A lone tryptophan, set in a loop, is the most distinctive residue of this binding site on a bacterial polymerase nucleotidyl transferase domain-containing protein. The site also takes in a short strand and a helical face where charged and nonpolar side chains mix. The binder is a nanobody (VHH). All structures and outcomes described here are computed predictions, and none comes from an experiment.

Target sequence: MFIHEREALKDVIQALRGRLRGKIVSAHAFGSRVRGSHNEWSDFDLLVIVDGRTTALEKEVIGIIVEEEMKKGLSFAPVVKDIREFELEKRFHTPFYENIVKEGVPL

Starting nanobody: EVQLVESGGGLVQPGGSLTLSCAASGFTFSDYYMAWYRQAPGKKRELVAFIYDDGTPLYMDSVKGRFTISRDNAKNSVYLQMNSLRAEDTAVYYCAARNYRTGRWSWGQGTLVTVSS

Folding the sequences together gives this model.
């Protein structure tokens, strides 16, 4: 993943934190763009962990990400998870959790 | 199975107008976000317009004031009204549906819009 792309992802997360104060626990980039196996059509896979996932909060997260996608000309694929859900994945060593540990990039 | 079928593309002169339509089936339409993407030859696919399940729209800066996205949940359809078309709007336009639970997009086959004298 190039430095410029990492800076763009950090800008997206900063926008989320600024507009959704106290609700964003953590975020990670993952997938083909992080591995370097991507092409120009690949999305940026983003994990956004929130505290208290509701339909309303998920819509807010996705809306902010869509606005940033439009501004930057990038393509994002957000996955929104509740912190409690992610802790279960950690406890059970799910393939998703193990992949985030192995190759995820904290943002 | 998500199915999205675009229509309404064609050849139009600069300054002209077109309306794109997308008929959707195979899912609960009111539970999905809808969007229009476009892709010009040799360029990246870009998100043009997005519409929440409640009808609230978002637009890329270059189309604001010229394009209007709308949805009709009773007809399982999404529309893109394109006015004041420019040569740079020439692209294949794709209808897209986003499942808000999984974050994944599903895509239509595309409809070509050509803006040329």
């Amino acid at each position: 993943m190039f430095i410029h792309e990492r800076e763009a992802l950090k800008d997206v997360i900063q926008a989320l934190r600024g507009r959704l104060r106290g609700k964003i626990v953590s975020a990670h980039a993952f997938g083909s763009r992080v591995r370097g196996s991507h092409n120009e059509w690949s999305d940026f896979d983003l994990l956004v962990i929130v505290d208290g996932r509701t339909t309303a909060l998920e819509k807010e997260v996705i809306g902010i990400i869509v606005e940033e996608e439009m501004k930057k000309g990038l393509s994002f694929a957000p996955v929104v998870k509740d912190i409690r859900e992610f802790e279960l994945e950690k406890r059970f060593h799910t393939p998703f959790y193990e992949n985030i540990v192995k190759e995820g990039v904290p943002l | 199975e998500v199915q999205l079928v675009e229509s309404g593309g064609g050849l139009v002169q600069p300054g002209g107008s077109l309306t794109l339509s997308c008929a959707a089936s195979g899912f609960t339409f009111s539970d999905y976000y809808m969007a229009w993407y476009r892709q010009a030859p040799g360029k990246k696919r870009e998100l043009v317009a997005f519409i929440y399940d409640d009808g609230t729209p978002l637009y890329m800066d270059s189309v604001k004031g010229r394009f209007t996205i709308s949805r009709d949940n009773a007809k399982n359809s999404v529309y893109l009204q394109m006015n004041s078309l420019r040569a740079e709007d020439t692209a294949v336009y794709y209808c897209a549906a986003r499942n808000y639970r999984t974050g994944r997009w599903s895509w239509g086959q595309g409809t070509l819009v050509t803006v040329s004298s």

Residues are numbered sequentially along each chain, not by an antibody scheme. At the start, the binder's Tyr33, Leu47, Phe50, Tyr52 and Leu58 lie against the target's helical face, from Lys59 to Met70, while its framework residues Gln39 and Arg45 rest on that tryptophan, Trp41. Each variant carries one substitution and is compared with its parent, the best design up to that point.

## Variant 1: R98F

R98F, in CDR3, is predicted to be highly advantageous. The arginine only grazes target Ile62 and Pro78, whereas the phenylalanine packs against both. These two residues, one from the helix and one from the strand, offer a nonpolar surface that probably suits an aromatic ring much better than a charged group. This variant becomes the parent.

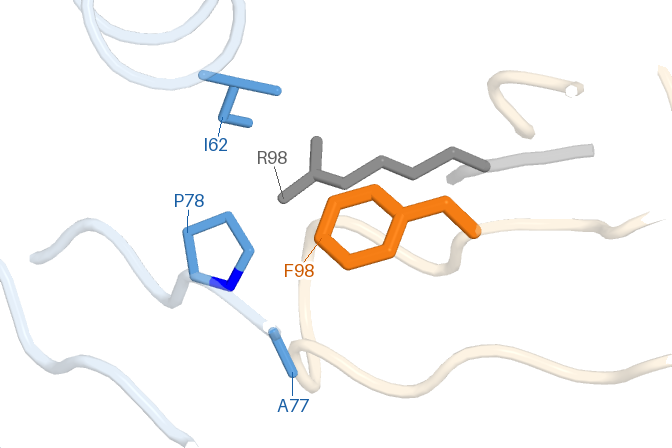
R98F is shown with the old side chain in gray, the new one in orange, and target Ile62, Ala77 and Pro78 in blue. The close-ups each come from a single predicted structure, whose polar contacts are dashed; the discussion ignores those that don't recur across predictions.

## Variant 2: G103R

The CDR3 substitution G103R gives a far poorer predicted binder. Glycine sits lightly against the target strand at Ala77, Pro78 and Val79. Arginine forms a salt bridge with target Glu58, packs against Val79 and hydrogen-bonds to the Val80 backbone, but it also nears the like charge of Arg53.

Elsewhere, binder Arg45 loses its salt bridge to target Asp43, and binder Trp105 its hydrogen bond to the backbone of target Phe76. The long side chain seems to win its contacts at the expense of the wider fit, and Gly103 stays.

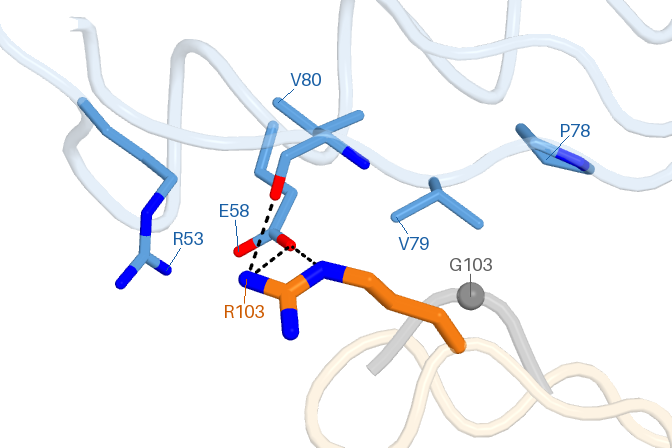
G103R appears with target Arg53, Glu58, Pro78, Val79 and Val80, the parent laid onto the new pose.

## Variant 3: R101D

Reversing a CDR3 charge with R101D is predicted to be harmless, though no gain. Arginine has only marginal contact with target Val79, and aspartate lies near the like charge of target Glu58. Any repulsion appears to cost little, perhaps because water screens it. The parent is retained.

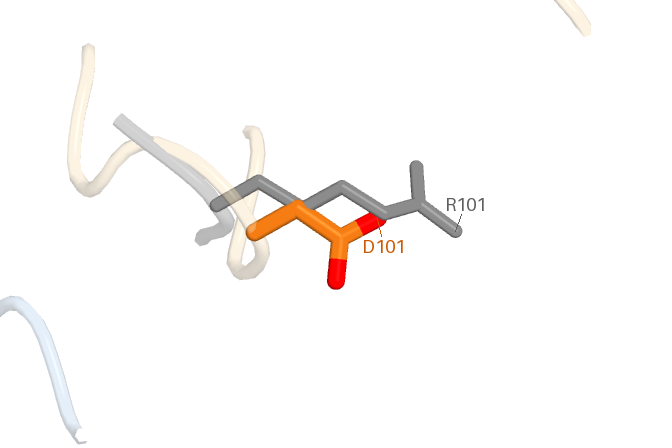
R101D is shown with no target residue close enough to be drawn.

## Variant 4: Y52E

In CDR2, Y52E has a strongly negative predicted effect. Tyrosine lies against target Lys59 and hydrogen-bonds to the backbone at Lys59 and Gly63. With glutamate, the binder cannot be placed on the target with confidence. An acid might seem a natural partner for the lysine, but it apparently cannot replace what the ring supplies. The substitution is dropped.

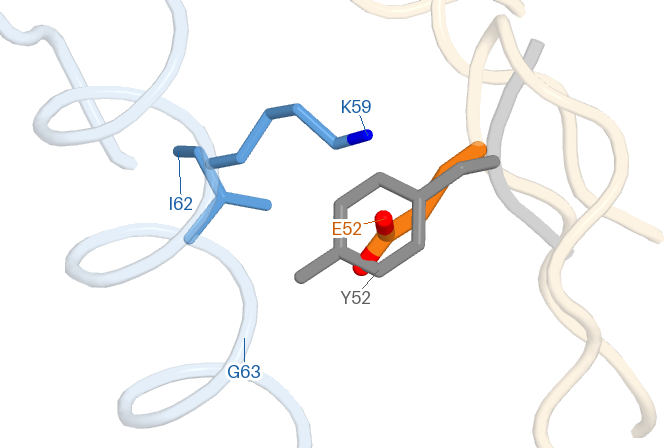
Y52E is seen beside target Lys59, Ile62 and Gly63.

## Variant 5: Y52L

Y52L puts an aliphatic side chain at the same position and is predicted to be severely damaging. Again no reliable complex emerges, so there are no new contacts to compare with the tyrosine's. Nonpolar character alone seems insufficient, which leaves the flat ring or its hydroxyl as the likely missing feature. The parent stands.

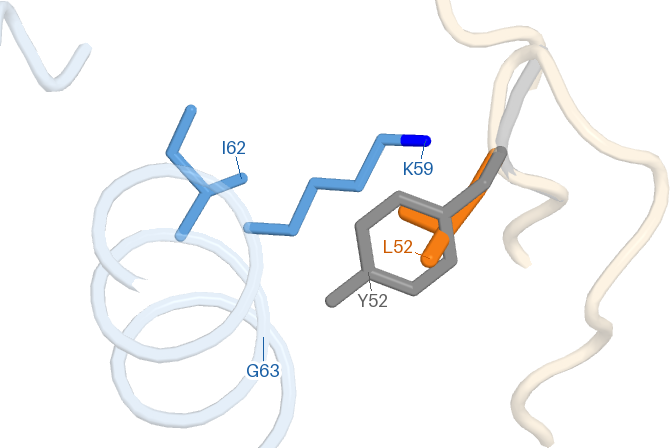
The Y52L variant is laid onto the parent's pose, with target Lys59, Ile62 and Gly63.

## Variant 6: F98E

With F98E in CDR3, the design is far inferior by the score. The ring that covers target Ile62 and Pro78 is gone, and the binding geometry becomes uncertain. Both charged residues seen here fare much worse than phenylalanine, plausibly because a nonpolar patch cannot repay the cost of stripping water from a charge. Phe98 is kept.

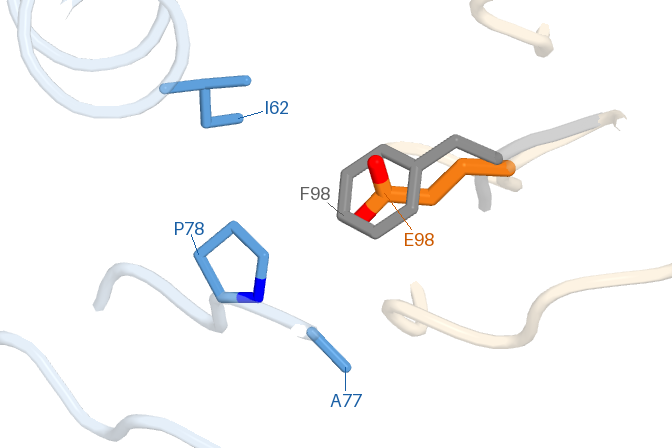
The F98E variant is superposed on the parent's pose, beside target Ile62, Ala77 and Pro78.

## Variant 7: Y52F

Y52F, which removes only a hydroxyl from CDR2, is predicted to be helpful. Phenylalanine still rests on target Lys59 but gives up the hydrogen bonds to the Lys59 and Gly63 backbone. Read alongside glutamate and leucine, this suggests that the ring is what counts. Backbone groups in a helix are largely paired already and may offer a hydroxyl little in return for leaving water. Phe52 joins Phe98 in the parent.

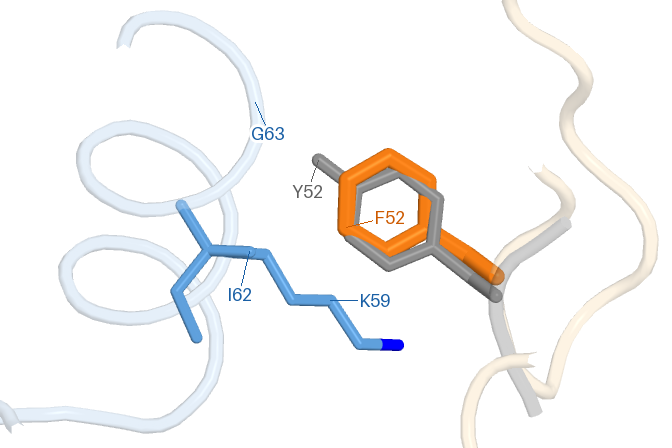
Y52F is drawn with target Lys59, Ile62 and Gly63.

## Variant 8: Y100P

The CDR3 variant Y100P is a better predicted binder. Tyrosine and proline both merely brush target Glu58 and Ile62, so the contacts do not explain the gain. Proline may steady the loop, or simply remove bulk that does no useful work. Pro100 is carried forward.

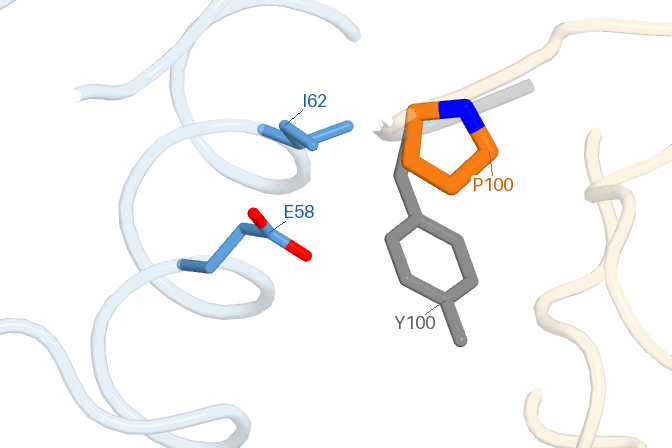
Y100P is shown near target Glu58 and Ile62.

## Variant 9: Y33F

Y33F, in CDR1, is predicted to be tolerated, leaving the design about level with its parent. Either ring packs against target Lys59 and Ile62, so the hydroxyl appears dispensable. Removing it brings no clear benefit here, unlike at position 52, and Tyr33 remains.

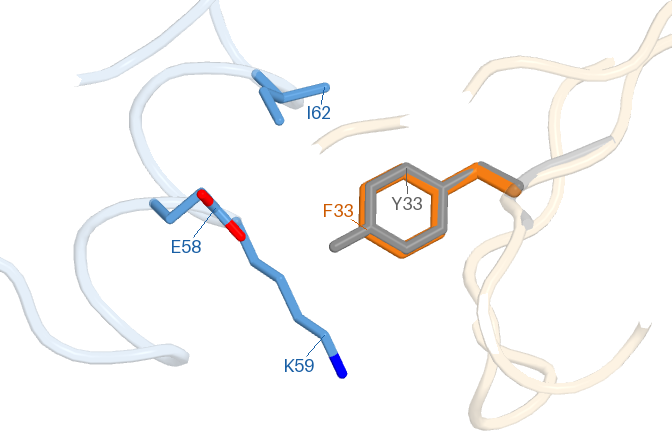
Y33F appears alongside target Glu58, Lys59 and Ile62.

## Variant 10: Y59I

The predicted effect of Y59I, in the binder's CDR2, is neutral. Both side chains make only glancing contact with target Met70. With so little surface engaged, the difference between a ring and a branched chain probably matters little. The parent is unchanged.

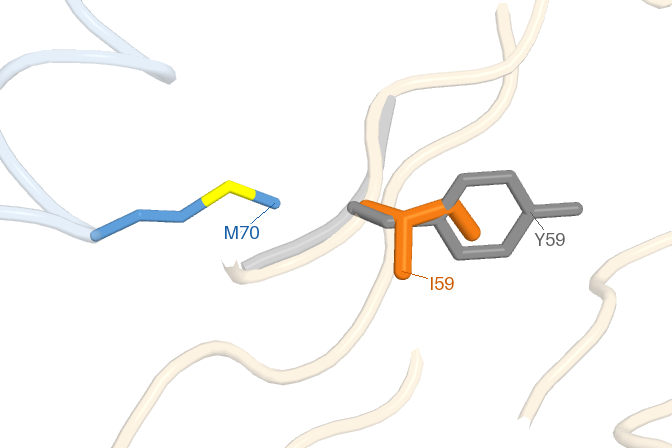
Y59I is pictured with target Met70.

## Variant 11: P100R

Placing arginine in CDR3 through P100R is predicted to be harmful. Where proline skims target Glu58 and Ile62, arginine forms a salt bridge with Glu58. Binder Tyr33 also gains a hydrogen bond to that glutamate, and binder Phe52 gains packing against Ile62, but binder Trp105 loses its packing against target Ala77.

The added polar contacts may be worth less than the disturbance at the strand or the cost of fitting a long side chain into the loop. The parent keeps proline.

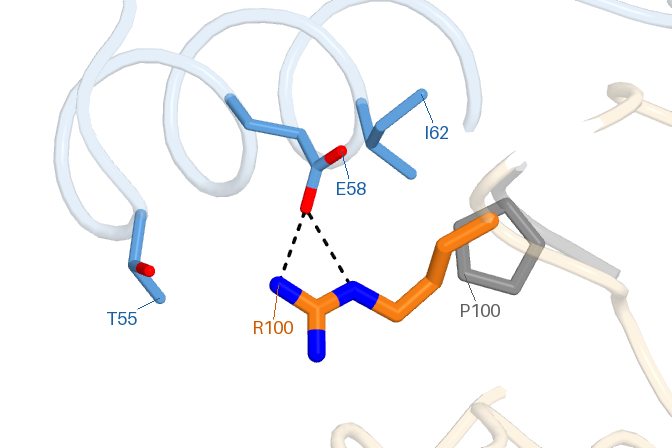
P100R is shown with target Thr55, Glu58 and Ile62.

## Variant 12: F50L

F50L, in CDR2, makes a much poorer predicted binder. Leucine still meets target Val66, as phenylalanine does, but binder Leu58 no longer packs against target Gly63. The ring may therefore help seat its neighbours on the helix as well as making its own contact. The substitution is not adopted.

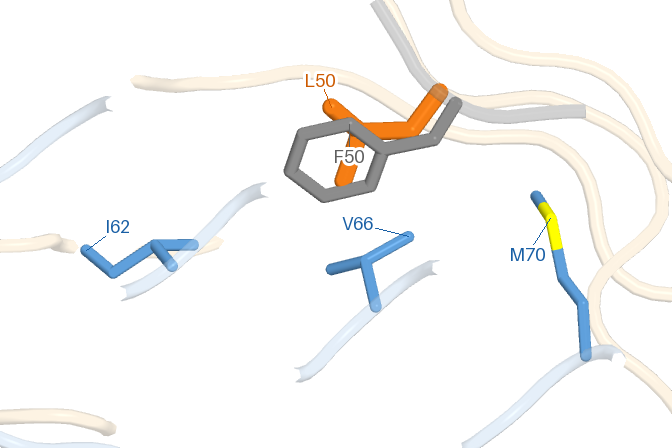
F50L is seen with target Ile62, Val66 and Met70.

## Variant 13: P100A

By the score, P100A in CDR3 is neither superior nor inferior to the parent. Alanine has the same faint contact with target Glu58 and Ile62 as proline. Since it lacks proline's backbone constraint, small size now looks a likelier reason than rigidity for the gain over tyrosine. Pro100 stays.

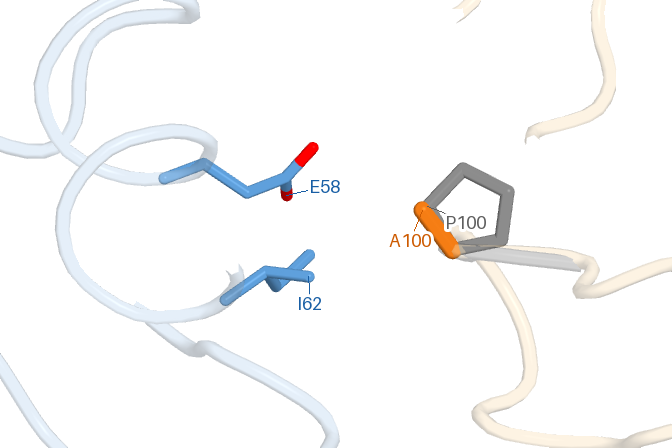
P100A is drawn beside target Glu58 and Ile62.

## Variant 14: F50V

Exchanging a CDR2 ring for valine, F50V, is predicted to be very damaging. Phenylalanine lies against target Val66, whereas the valine variant has no dependable placement on the target. A short, branched side chain probably cannot fill the same space, and the parent keeps Phe50.

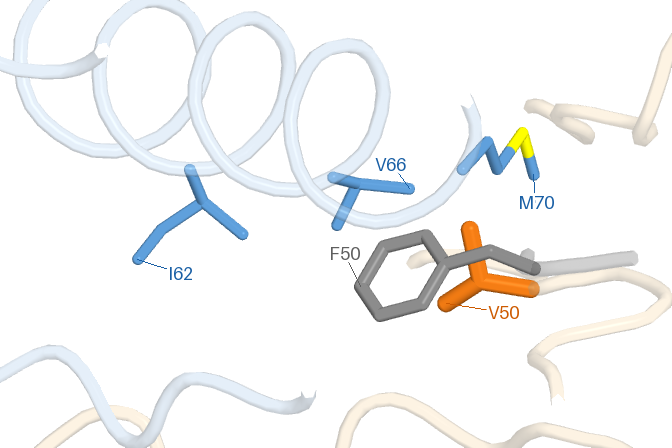
F50V appears with target Ile62, Val66 and Met70.

## Variant 15: W105A

W105A, in CDR3, has a negative predicted effect. Tryptophan hydrogen-bonds to the backbone of target Phe76 and packs against Ala77, while alanine manages only a slight contact with target Asp43. An indole offers both a broad face and an NH donor, a combination that likely suits a strand with an available backbone carbonyl. Trp105 is retained.

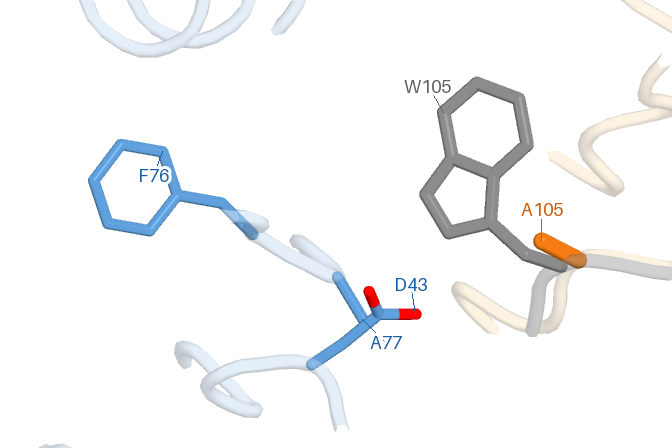
W105A is shown with target Asp43, Phe76 and Ala77.

## Variant 16: Y59K

The CDR2 variant Y59K is inferior by the score. Tyrosine's light contact with target Met70 gives way to a light one between lysine and target Glu67, with no salt bridge. Binder Leu47 also loses its packing against target Glu69. As isoleucine is tolerated here, the cost may come from the new charge unsettling nearby packing more than from loss of the ring. Tyr59 remains.

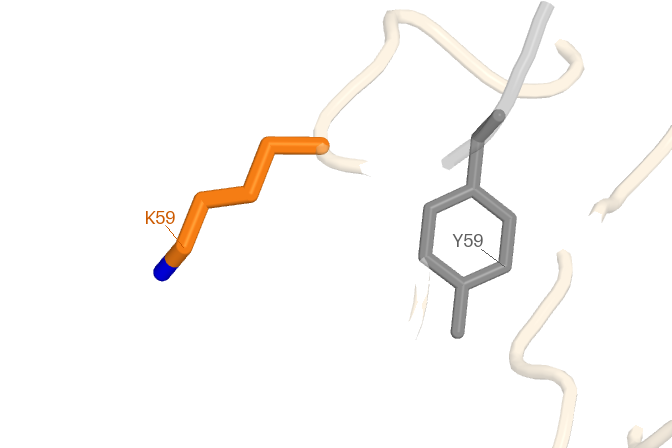
Y59K is shown with the parent laid onto the new pose and no target residue near enough to draw.

## Variant 17: P100I

P100I, in CDR3, is predicted to be strongly harmful. Isoleucine keeps proline's marginal contact with target Glu58 and loses the one with Ile62, too small a change to explain the outcome. All three larger residues seen here trail proline, and branching close to the backbone may be especially awkward for this loop. The parent stands.

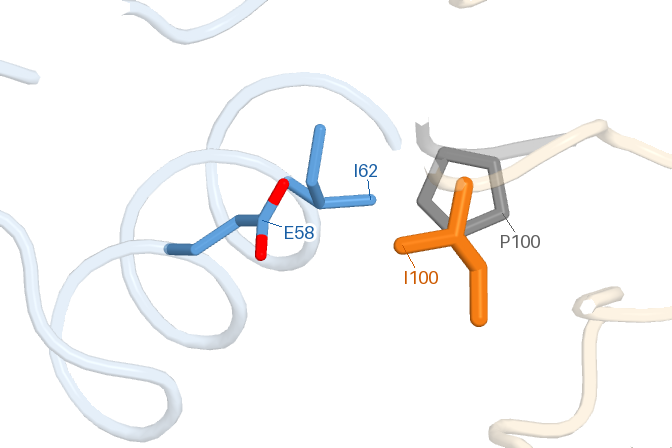
P100I is pictured near target Glu58 and Ile62.

## Variant 18: Y33Q

Y33Q, in CDR1, yields a poorer predicted binder. Glutamine only just reaches target Lys59 and Ile62, where tyrosine packs against both. Since phenylalanine is tolerated, the likely need is a broad ring to cover the isoleucine and the hydrocarbon stem of the lysine. Tyr33 is kept.

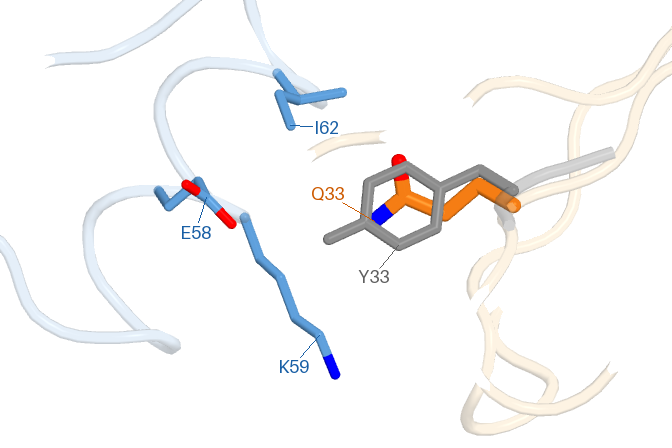
Y33Q is drawn with target Glu58, Lys59 and Ile62.

## Variant 19: F50M

For F50M, in CDR2, the predicted effect is large and negative. The ring that meets target Val66 is lost, and the modelled complex is too uncertain for methionine's contacts to be read. Leucine, valine and methionine are all hydrophobic and all fall far short, which points to the size and flat shape of phenylalanine as the requirement. Phe50 stays.

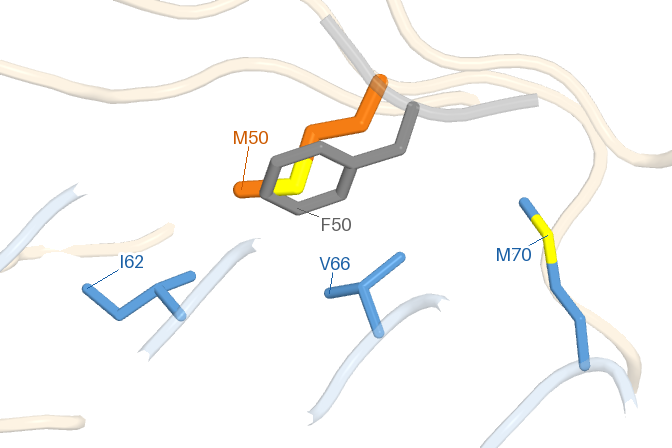
F50M is seen alongside target Ile62, Val66 and Met70.

## The resulting design

The best design of the series is variant 8, which combines R98F, Y52F and Y100P. It is a far better predicted binder than the starting nanobody, and its interface is modelled with confidence.

Final sequence: EVQLVESGGGLVQPGGSLTLSCAASGFTFSDYYMAWYRQAPGKKRELVAFIFDDGTPLYMDSVKGRFTISRDNAKNSVYLQMNSLRAEDTAVYYCAAFNPRTGRWSWGQGTLVTVSS

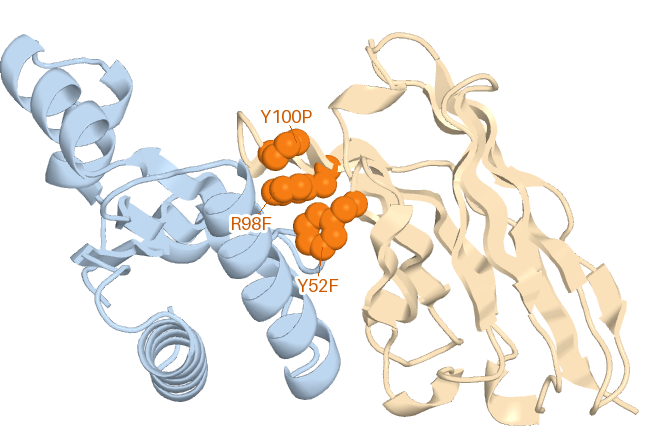
The whole final complex is shown with the target in pale blue, the binder in pale orange, and the side chains that differ from the start as orange spheres.

## What the target asks of a binder

The predictions favor aromatic rings laid along the target's helix and strand. Binder Phe50 covers target Val66, Phe52 rests on target Lys59, and Phe98 spans target Ile62 and Pro78. Tyrosine or phenylalanine serves at binder position 33, against target Lys59 and Ile62, while binder Trp105 holds the strand through a backbone hydrogen bond and packing.

Around this core, binder Asp53 and Asp54 pair with target Lys59, Tyr37 hydrogen-bonds to target Glu69, and Arg45 engages target Trp41, Asp43 and Ser75. The binder's Leu47, Leu58 and Met60 extend the packing along the helix. None of these supporting positions is varied, so their individual worth is untested.

In CDR3, the predictions prefer a compact proline or alanine at position 100 and glycine over arginine at 103, while position 101 accepts either charge. They disfavor charge at binder positions 52 and 98, lysine at 59, glutamine at 33, and aliphatic replacements for the rings at 50, 52 and 105. They also weigh against adding a salt bridge to target Glu58 when it comes at the expense of the binder's existing hold on the strand.